Mutating a nanobody against a stramenopile CS domain

The surface this nanobody (VHH) covers on its target, a CS domain-containing protein from Stramenopiles, consists of a short helix, a few loop residues and parts of three strands.

Target sequence: MVATPRFHVTQDAAWVFVHVHVPFVRVSDMEFYVDNVDFTFFCKPYLLKLHFPHEVVDDELAKAVYDPNKENGTIVVHLPKKEPGQEFPDLDIPTSNGVSE

Starting nanobody: EVQLVESGGGVVQPGGSLRLSCAASGSSFTILNSAWYRQAPGKQRELVALILSSGLIISADSVKGRFTISRVNAKDTVYLQMNSLRPEDTALYYCYMHVDEDGDEVEYWGQGTLVTVSS

Backbone model:
């Protein structure tokens, strides 16, 4: 059984930041990957799939930051933009299926 | 059987730097995940930084931008570079590794290395 986490997305010139609310998870179970514009995040039991308007890369520069105190656990995934300076529109709007907007 | 040995702890002034090392030794193992945890007096053990088999790095927000985990697979060694140290970083730092040992996934912990940050 999987659950869709609450999330939001922010950016700067070179990075996309996916903020995922994941209360009470084991962080060592976390994985993510990117296929061009398709982002997938796993952290049992949470599954998040997003489609970005532009490409990001999943290479050795990609990383995550964990704050166990923010909403009982928040992971921020840092994804390098394929083209730094590219604006990613509409990132402040939830894009996950089945989540209230 | 795998044994983890940490080193690099010590006493340092605020703003200083330290580099922790953790070497794994044993026979017939493959490291899957490596991490550093810390435990300050009266507090729960908390994750500091984690590096997965894929190379993905996860850092605690409290140390973001100041601490960097890295590994050298050929040496079965994981490192923690700690910069801009603060008194609240004072803790016993534990190396953690999740390994595949002949088809069994086993978790190992080091004995801990003490880091003291005081003015």
């Amino acid at each position: 059984m999987v659950a869709t986490p609450r999330f939001h997305v922010t950016q700067d010139a070179a990075w996309v930041f996916v903020h995922v609310h994941v209360p009470f998870v084991r962080v060592s179970d976390m994985e993510f990957y990117v296929d061009n514009v398709d982002f997938t995040f796993f952290c049992k039991p949470y599954l998040l799939k997003l489609h970005f308007p532009h490409e990001v890369v999943d290479d050795e520069l990609a990383k995550a930051v964990y704050d166990p105190n923010k909403e009982n656990g928040t992971i921020v995934v840092h994804l390098p933009k394929k083209e730094p300076g590219q604006e990613f529109p509409d990132l402040d709007i939830p894009t996950s299926n089945g989540v209230s907007e | 059987e795998v044994q983890l040995v940490e080193s690099g702890g010590g006493v340092v002034q605020p703003g200083g730097s330290l580099r922790l090392s953790c070497a794994a030794s044993g026979s017939s193992f493959t490291i899957l995940n490596s991490a550093w945890y810390r435990q300050a007096p009266g507090k729960q053990r908390e994750l500091v930084a984690l590096i997965l088999s894929s190379g993905l790095i996860i850092s605690a927000d409290s140390v973001k931008g100041r601490f960097t985990i890295s590994r050298v697979n050929a040496k079965d060694t994981v490192y923690l570079q700690m910069n801009s140290l603060r008194p609240e970083d004072t803790a016993l730092y534990y190396c953690y590794m999740h390994v595949d040992e002949d088809g069994d996934e086993v978790e190992y912990w080091g004995q801990g290395t003490l880091v003291t940050v005081s003015s």

Numbering runs sequentially along each chain and follows no antibody scheme. On the target, the helix spans V27 to D29, between loop residues R26 and M30. The strands supply E31, F32, K63 to D67, I75 and V77, with A62 in an adjoining loop. All structures and binding outcomes here come from computation, not experiment.

Each mutant is made from the template, meaning the best design so far. Mutated positions always belong to the binder.

1. Problem: Imagine a mutant that differs from the starting design only by N to R at position 33, in CDR1. The start has no reliable modelled pose, so N33 has no assignable contacts. How would affinity compare? Solution: Predicted affinity is far higher, and this mutant becomes the template. R33 hydrogen-bonds to the backbone of target S28 and M30 and forms a salt bridge with E31. Arginine's long reach and positive, donor-rich tip probably suit this cluster of oxygen atoms.

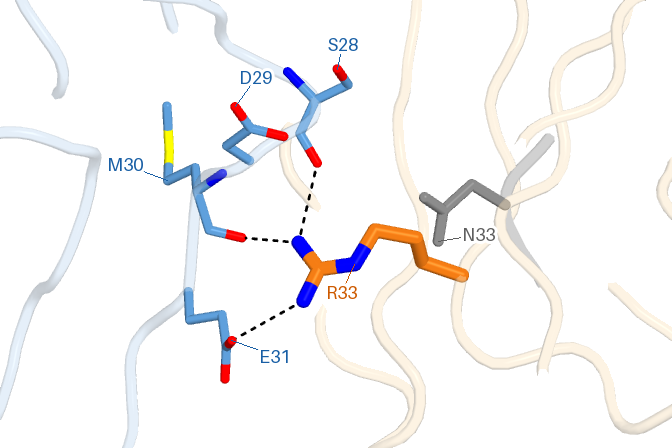
N to R at position 33, with the old side chain gray, the new one orange and target S28, D29, M30 and E31 blue. Each close-up shows one of several predicted models, with close polar atoms joined by dashes; the discussion ignores those that don't recur across predictions.

2. Problem: In CDR2, L52 rests against target F32. Is binding increased, decreased or unchanged by L to S at position 52? Solution: Greatly decreased, by prediction. S52 makes no lasting contact, and binder R33 loses its hydrogen bond to target M30. Leucine may both cover the aromatic ring and help position the arginine.

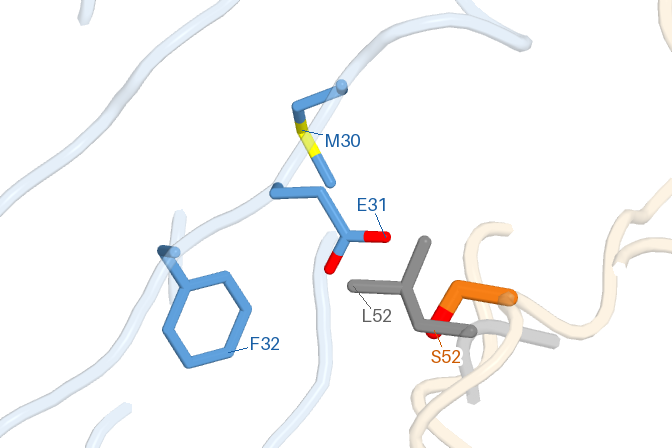
L to S at position 52, with target M30, E31 and F32.

3. Problem: In CDR3, Y96 lies against target S28. Does Y to R at position 96 give a stronger or weaker binder? Solution: Much weaker in the prediction, with no dependable pose. A flexible, charged chain is probably a poor substitute for a flat ring against the helix.

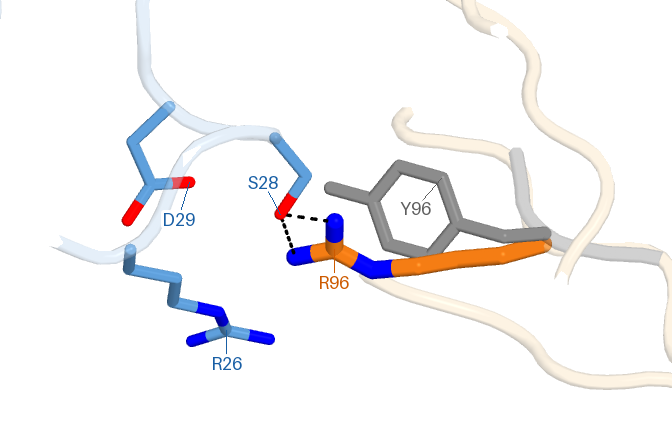
Y to R at position 96, with target R26, S28 and D29.

4. Problem: L50, in CDR2, also touches target S28. How does L to N at position 50 look for binding? Solution: Poor; predicted binding deteriorates sharply, and the binder cannot be placed reliably. Burying a polar amide here likely costs hydrogen bonds to water that the target does not replace.

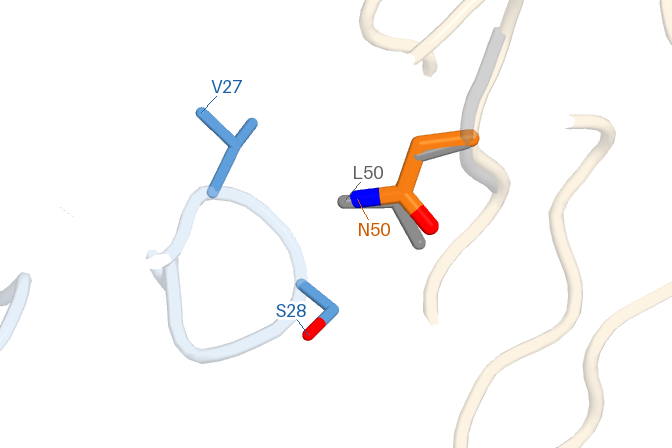
L to N at position 50, laid onto the template's pose, with target V27 and S28.

5. Problem: With L50 against target S28, does L to M at position 50 make the binder stick better? Solution: No, predicted binding stays roughly where it is, and the template keeps leucine. M50 touches target V27 as well as S28. A nonpolar chain of similar size seems to do the same job.

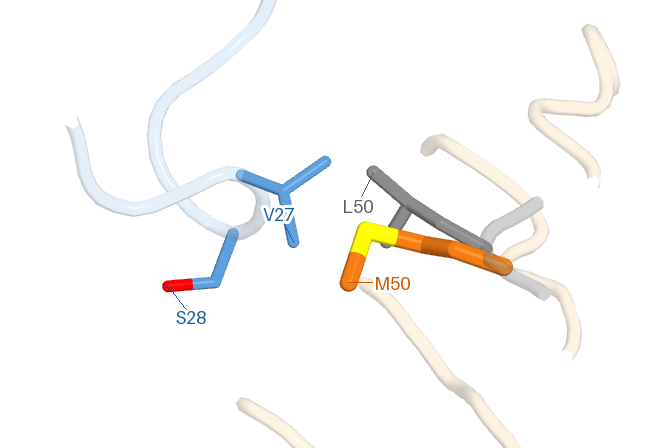
L to M at position 50, with target V27 and S28.

6. Problem: Imagine changing only D to G at position 102, a CDR3 site with no persistent target contact. How would affinity compare? Solution: Predicted affinity is comparable, and the mutation is not kept. G102 also has no regular partner, which probably explains why losing the charge matters so little.

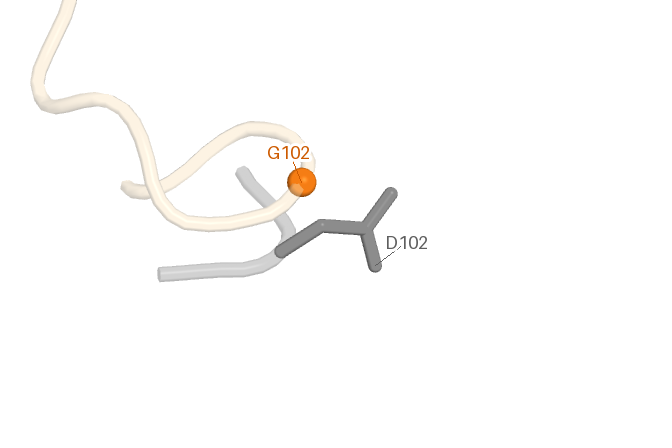
D to G at position 102, with no target residue near enough to draw.

7. Problem: The backbone of I57, in CDR2, hydrogen-bonds to that of target A64. Does I to E at position 57 increase binding, decrease it or leave it unchanged? Solution: Predicted binding decreases. E57 keeps the bond, so the contacts do not explain the loss. Perhaps isoleucine's branched side chain better supports an extended strand.

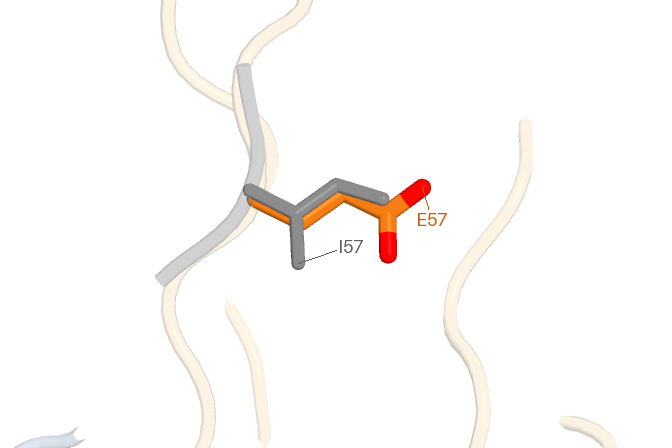
I to E at position 57, with no target residue close enough to show.

8. Problem: Binder R33 engages target E31 and the backbone of S28 and M30. Is the mutant with R to Y at position 33 stronger or weaker than the template? Solution: It is predicted to be far weaker, and no trustworthy pose emerges. Tyrosine is large, but presumably cannot replace arginine's charge and multiple hydrogen-bond donors.

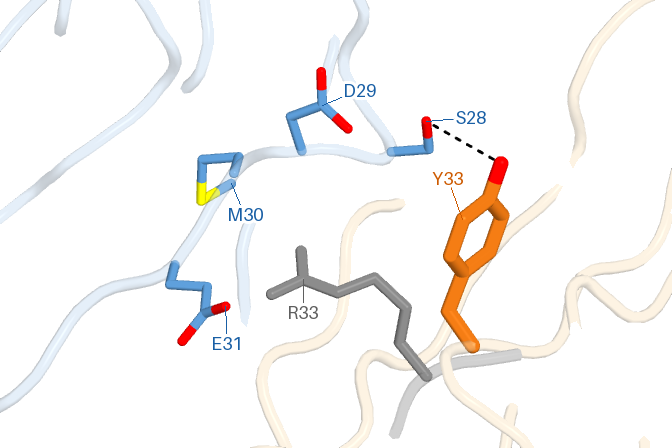
R to Y at position 33, with target S28, D29, M30 and E31.

9. Problem: In CDR2, L56 sits against target F32 and A62. How does L to F at position 56 look? Solution: Promising: predicted binding improves, and this mutant becomes the template. F56 keeps both contacts and adds target K63 and A64, although binder R33 loses its salt bridge to target E31. The broader ring probably covers this largely nonpolar patch more fully.

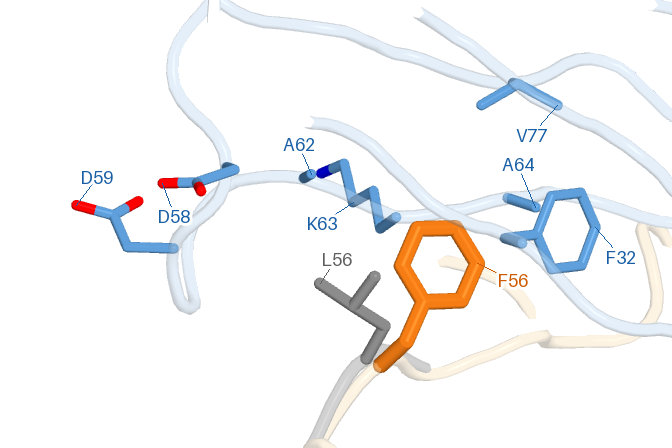
L to F at position 56, with target residues including F32, A62, K63 and A64.

10. Problem: S59, in CDR2, pairs backbone to backbone with target A64 and Y66. Does S to V at position 59 make the binder hold more tightly? Solution: No, predicted binding stays about level, and serine remains. V59 keeps the pairing and touches target V65, while binder L50 loses contact with target V27. These changes may cancel, or the backbone may simply matter most here.

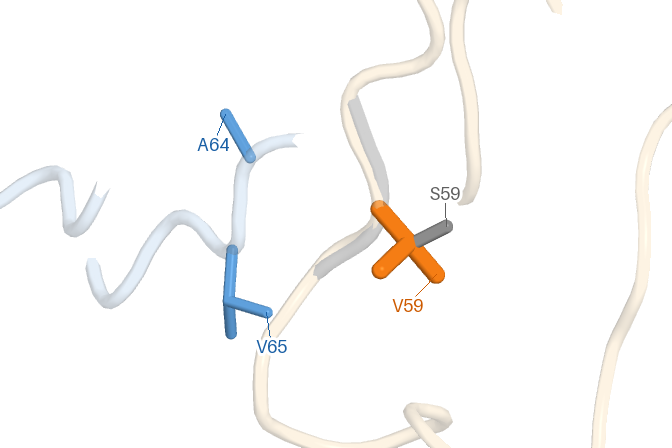
S to V at position 59, with target A64 and V65.

11. Problem: L52 now only grazes target M30 and F32. How would affinity compare after L to V at position 52? Solution: Predicted affinity is lower. V52 brushes target M30, E31 and F32, and binder R33 regains its salt bridge. Binder S54 also hydrogen-bonds to the backbone of target F32 and touches target Y33. These gains leave the decline unexplained.

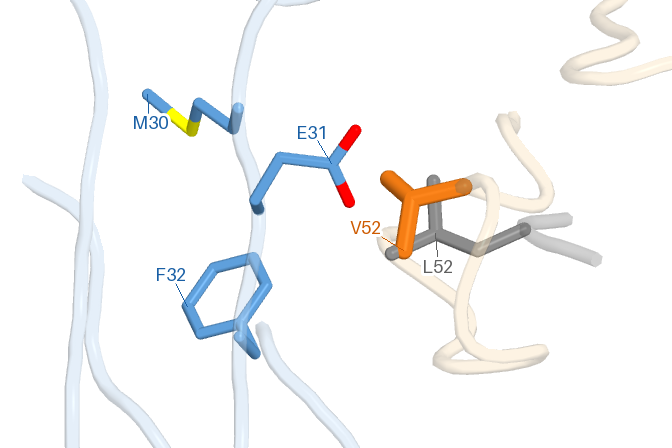
L to V at position 52, with target M30, E31 and F32.

12. Problem: I57 still shares a backbone hydrogen bond with target A64. Is binding increased, decreased or unchanged by I to D at position 57? Solution: Decreased, in the prediction. The bond again survives and offers no explanation. Like glutamate, aspartate favors strands less than isoleucine does, and its charge may also be unwelcome.

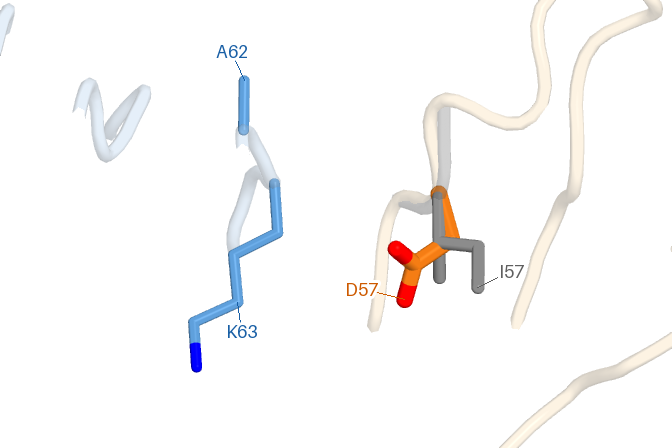
I to D at position 57, with target A62 and K63.

13. Problem: In this template, L50 leans on target V27. Does L to V at position 50 give a stronger or weaker binder? Solution: A much weaker one, as modelled. V50 touches target S28 instead, and binder R33 recovers its salt bridge. Valine is nonpolar but probably too short to fill the space beside the helix.

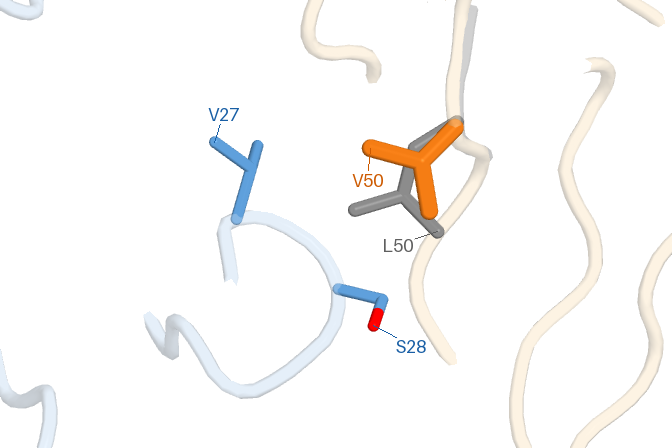
L to V at position 50, with target V27 and S28.

14. Problem: F56 covers target F32, A62, K63 and A64. How does F to S at position 56 look for binding? Solution: Poor; predicted binding falls steeply, and the pose becomes uncertain. Small, polar serine likely leaves bare a patch that leucine covers partly and phenylalanine more completely.

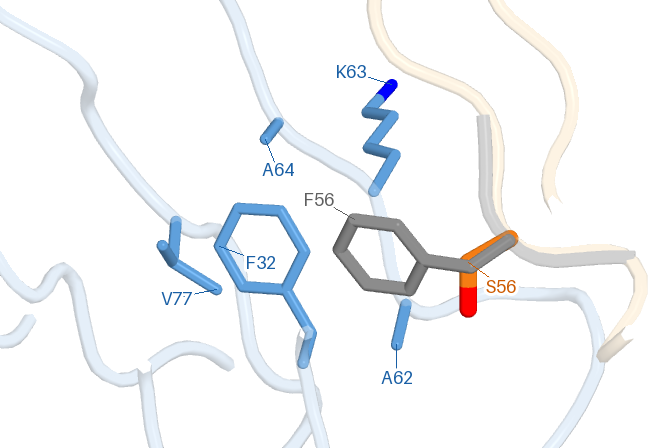
F to S at position 56, laid onto the template's pose, with target F32, A62, K63, A64 and V77.

15. Problem: R33 hydrogen-bonds to the backbone of target S28 and M30. Does R to H at position 33 make the binder stick better? Solution: No, predicted binding is far worse. H33 merely skims target S28, and binder L50 loses contact with target V27. Histidine seems too short to make arginine's backbone bonds. Since this template lacks the salt bridge to target E31, arginine's value appears to extend beyond that pairing.

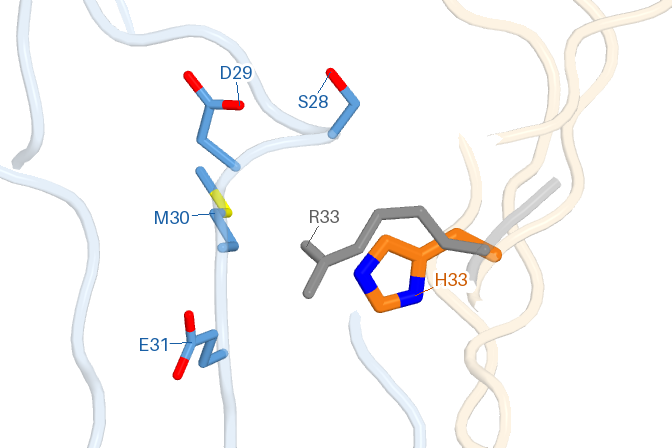
R to H at position 33, with target S28, D29, M30 and E31.

16. Problem: Imagine changing only L to F at position 50, where leucine meets target V27. How would affinity compare? Solution: Expected affinity is lower than the template's. F50 touches both target V27 and S28, so the contacts alone do not account for this. The rigid ring may fit less comfortably than leucine or flexible methionine.

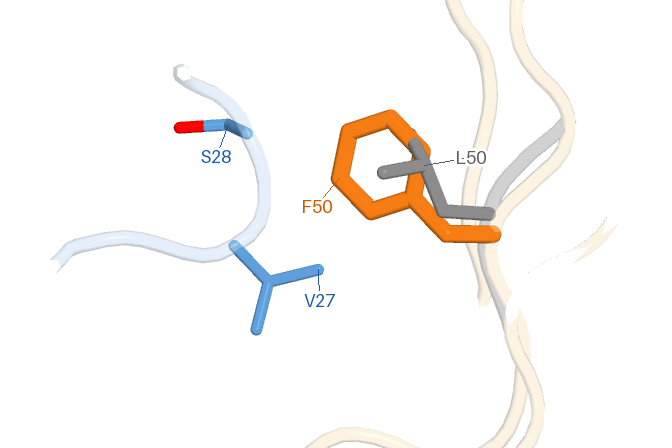
L to F at position 50, with target V27 and S28.

17. Problem: L52 lightly contacts target M30 and F32. Does L to E at position 52 increase binding, decrease it or leave it unchanged? Solution: Predicted binding decreases greatly, with no reliable placement on the target. A carboxylate probably suits neither these nonpolar residues nor the target's nearby E31.

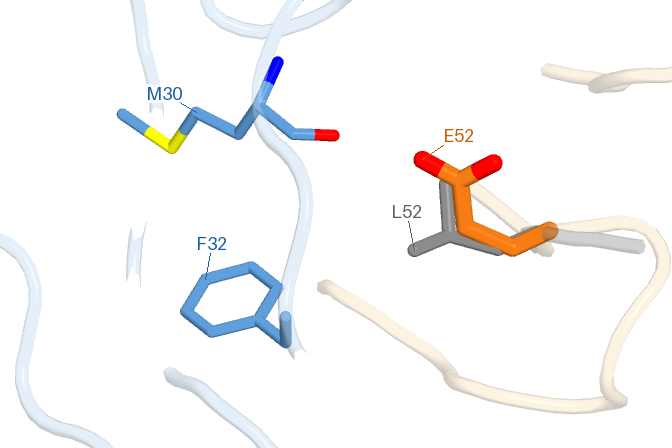
L to E at position 52, laid onto the template's pose, with target M30 and F32.

18. Problem: With L50 resting on target V27, is the mutant with L to K at position 50 stronger or weaker? Solution: Far weaker, by prediction, and without a well-defined pose. Lysine has length, but its charged tip is probably costly to bury, much like asparagine's amide.

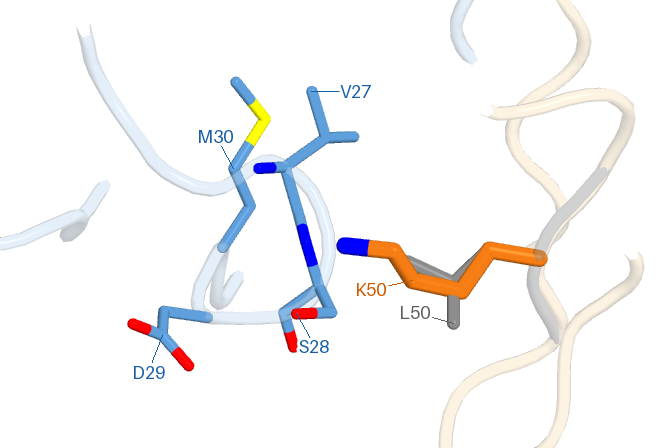
L to K at position 50, laid onto the template's pose, with target V27, S28, D29 and M30.

19. Problem: H98, in CDR3, has no consistent contact with the target. How does H to K at position 98 look? Solution: Promising: predicted binding improves, and the mutation is kept. K98 forms a salt bridge with target D29, and binder R33 regains its bridge to target E31. Binder L50 and I58 lose contact with target V27 and M30, respectively. Pairing both acidic residues probably outweighs those losses.

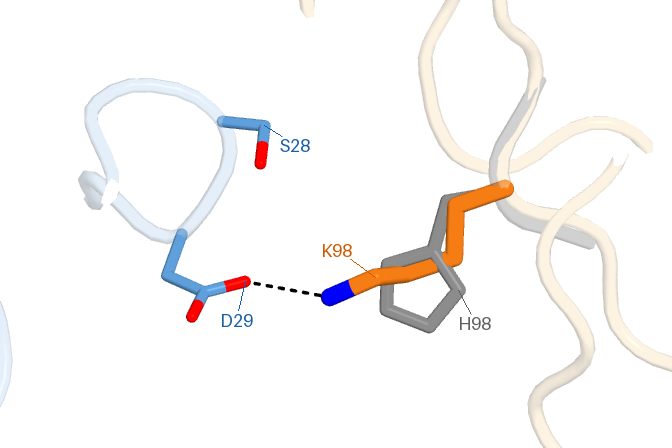
H to K at position 98, with target S28 and D29.

The best design carries N to R at position 33, L to F at position 56 and H to K at position 98. It is predicted to bind far better than the start, and its interface is modelled with confidence.

Final nanobody: EVQLVESGGGVVQPGGSLRLSCAASGSSFTILRSAWYRQAPGKQRELVALILSSGFIISADSVKGRFTISRVNAKDTVYLQMNSLRPEDTALYYCYMKVDEDGDEVEYWGQGTLVTVSS

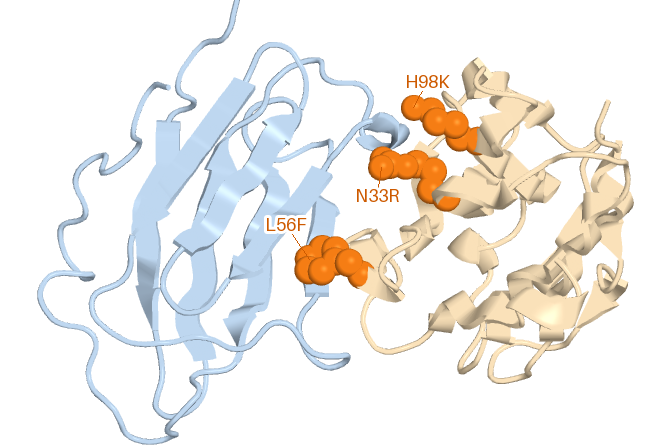
The final complex, with the target pale blue, the binder pale orange and side chains that differ from the start as orange spheres.

What does this target want from a binder? Around its helix, the predictions favor well-placed positive charge: binder R33 for target E31 and the backbone of S28 and M30, and binder K98 for target D29. Binder E107 pairs with target R26, though it also lies near the like-charged D29. Binder L47 rests on target V27, while L50 and Y96 cover target S28. Position 50 does best with a medium-sized nonpolar chain, leucine or methionine.

Along the strands, the predictions favor an aromatic ring at binder position 56 and leucine at 52, with binder I58 covering target F32, A64 and I75. The backbones of binder I57, S59 and D61 pair with the target strand at A64 and Y66, and binder D61 and K64 touch target V65. Serine and valine serve about equally at 59, and position 102 tolerates glycine.

The predictions disfavor tyrosine or histidine at 33, serine at 56, acidic residues at 57, and serine, valine or glutamate at 52. At 50, they penalize polar, shorter or bulkier side chains. Positive charge is favored only in the right places: lysine at 50 and arginine at 96, where the binder lies directly against the helix, both sharply weaken predicted binding.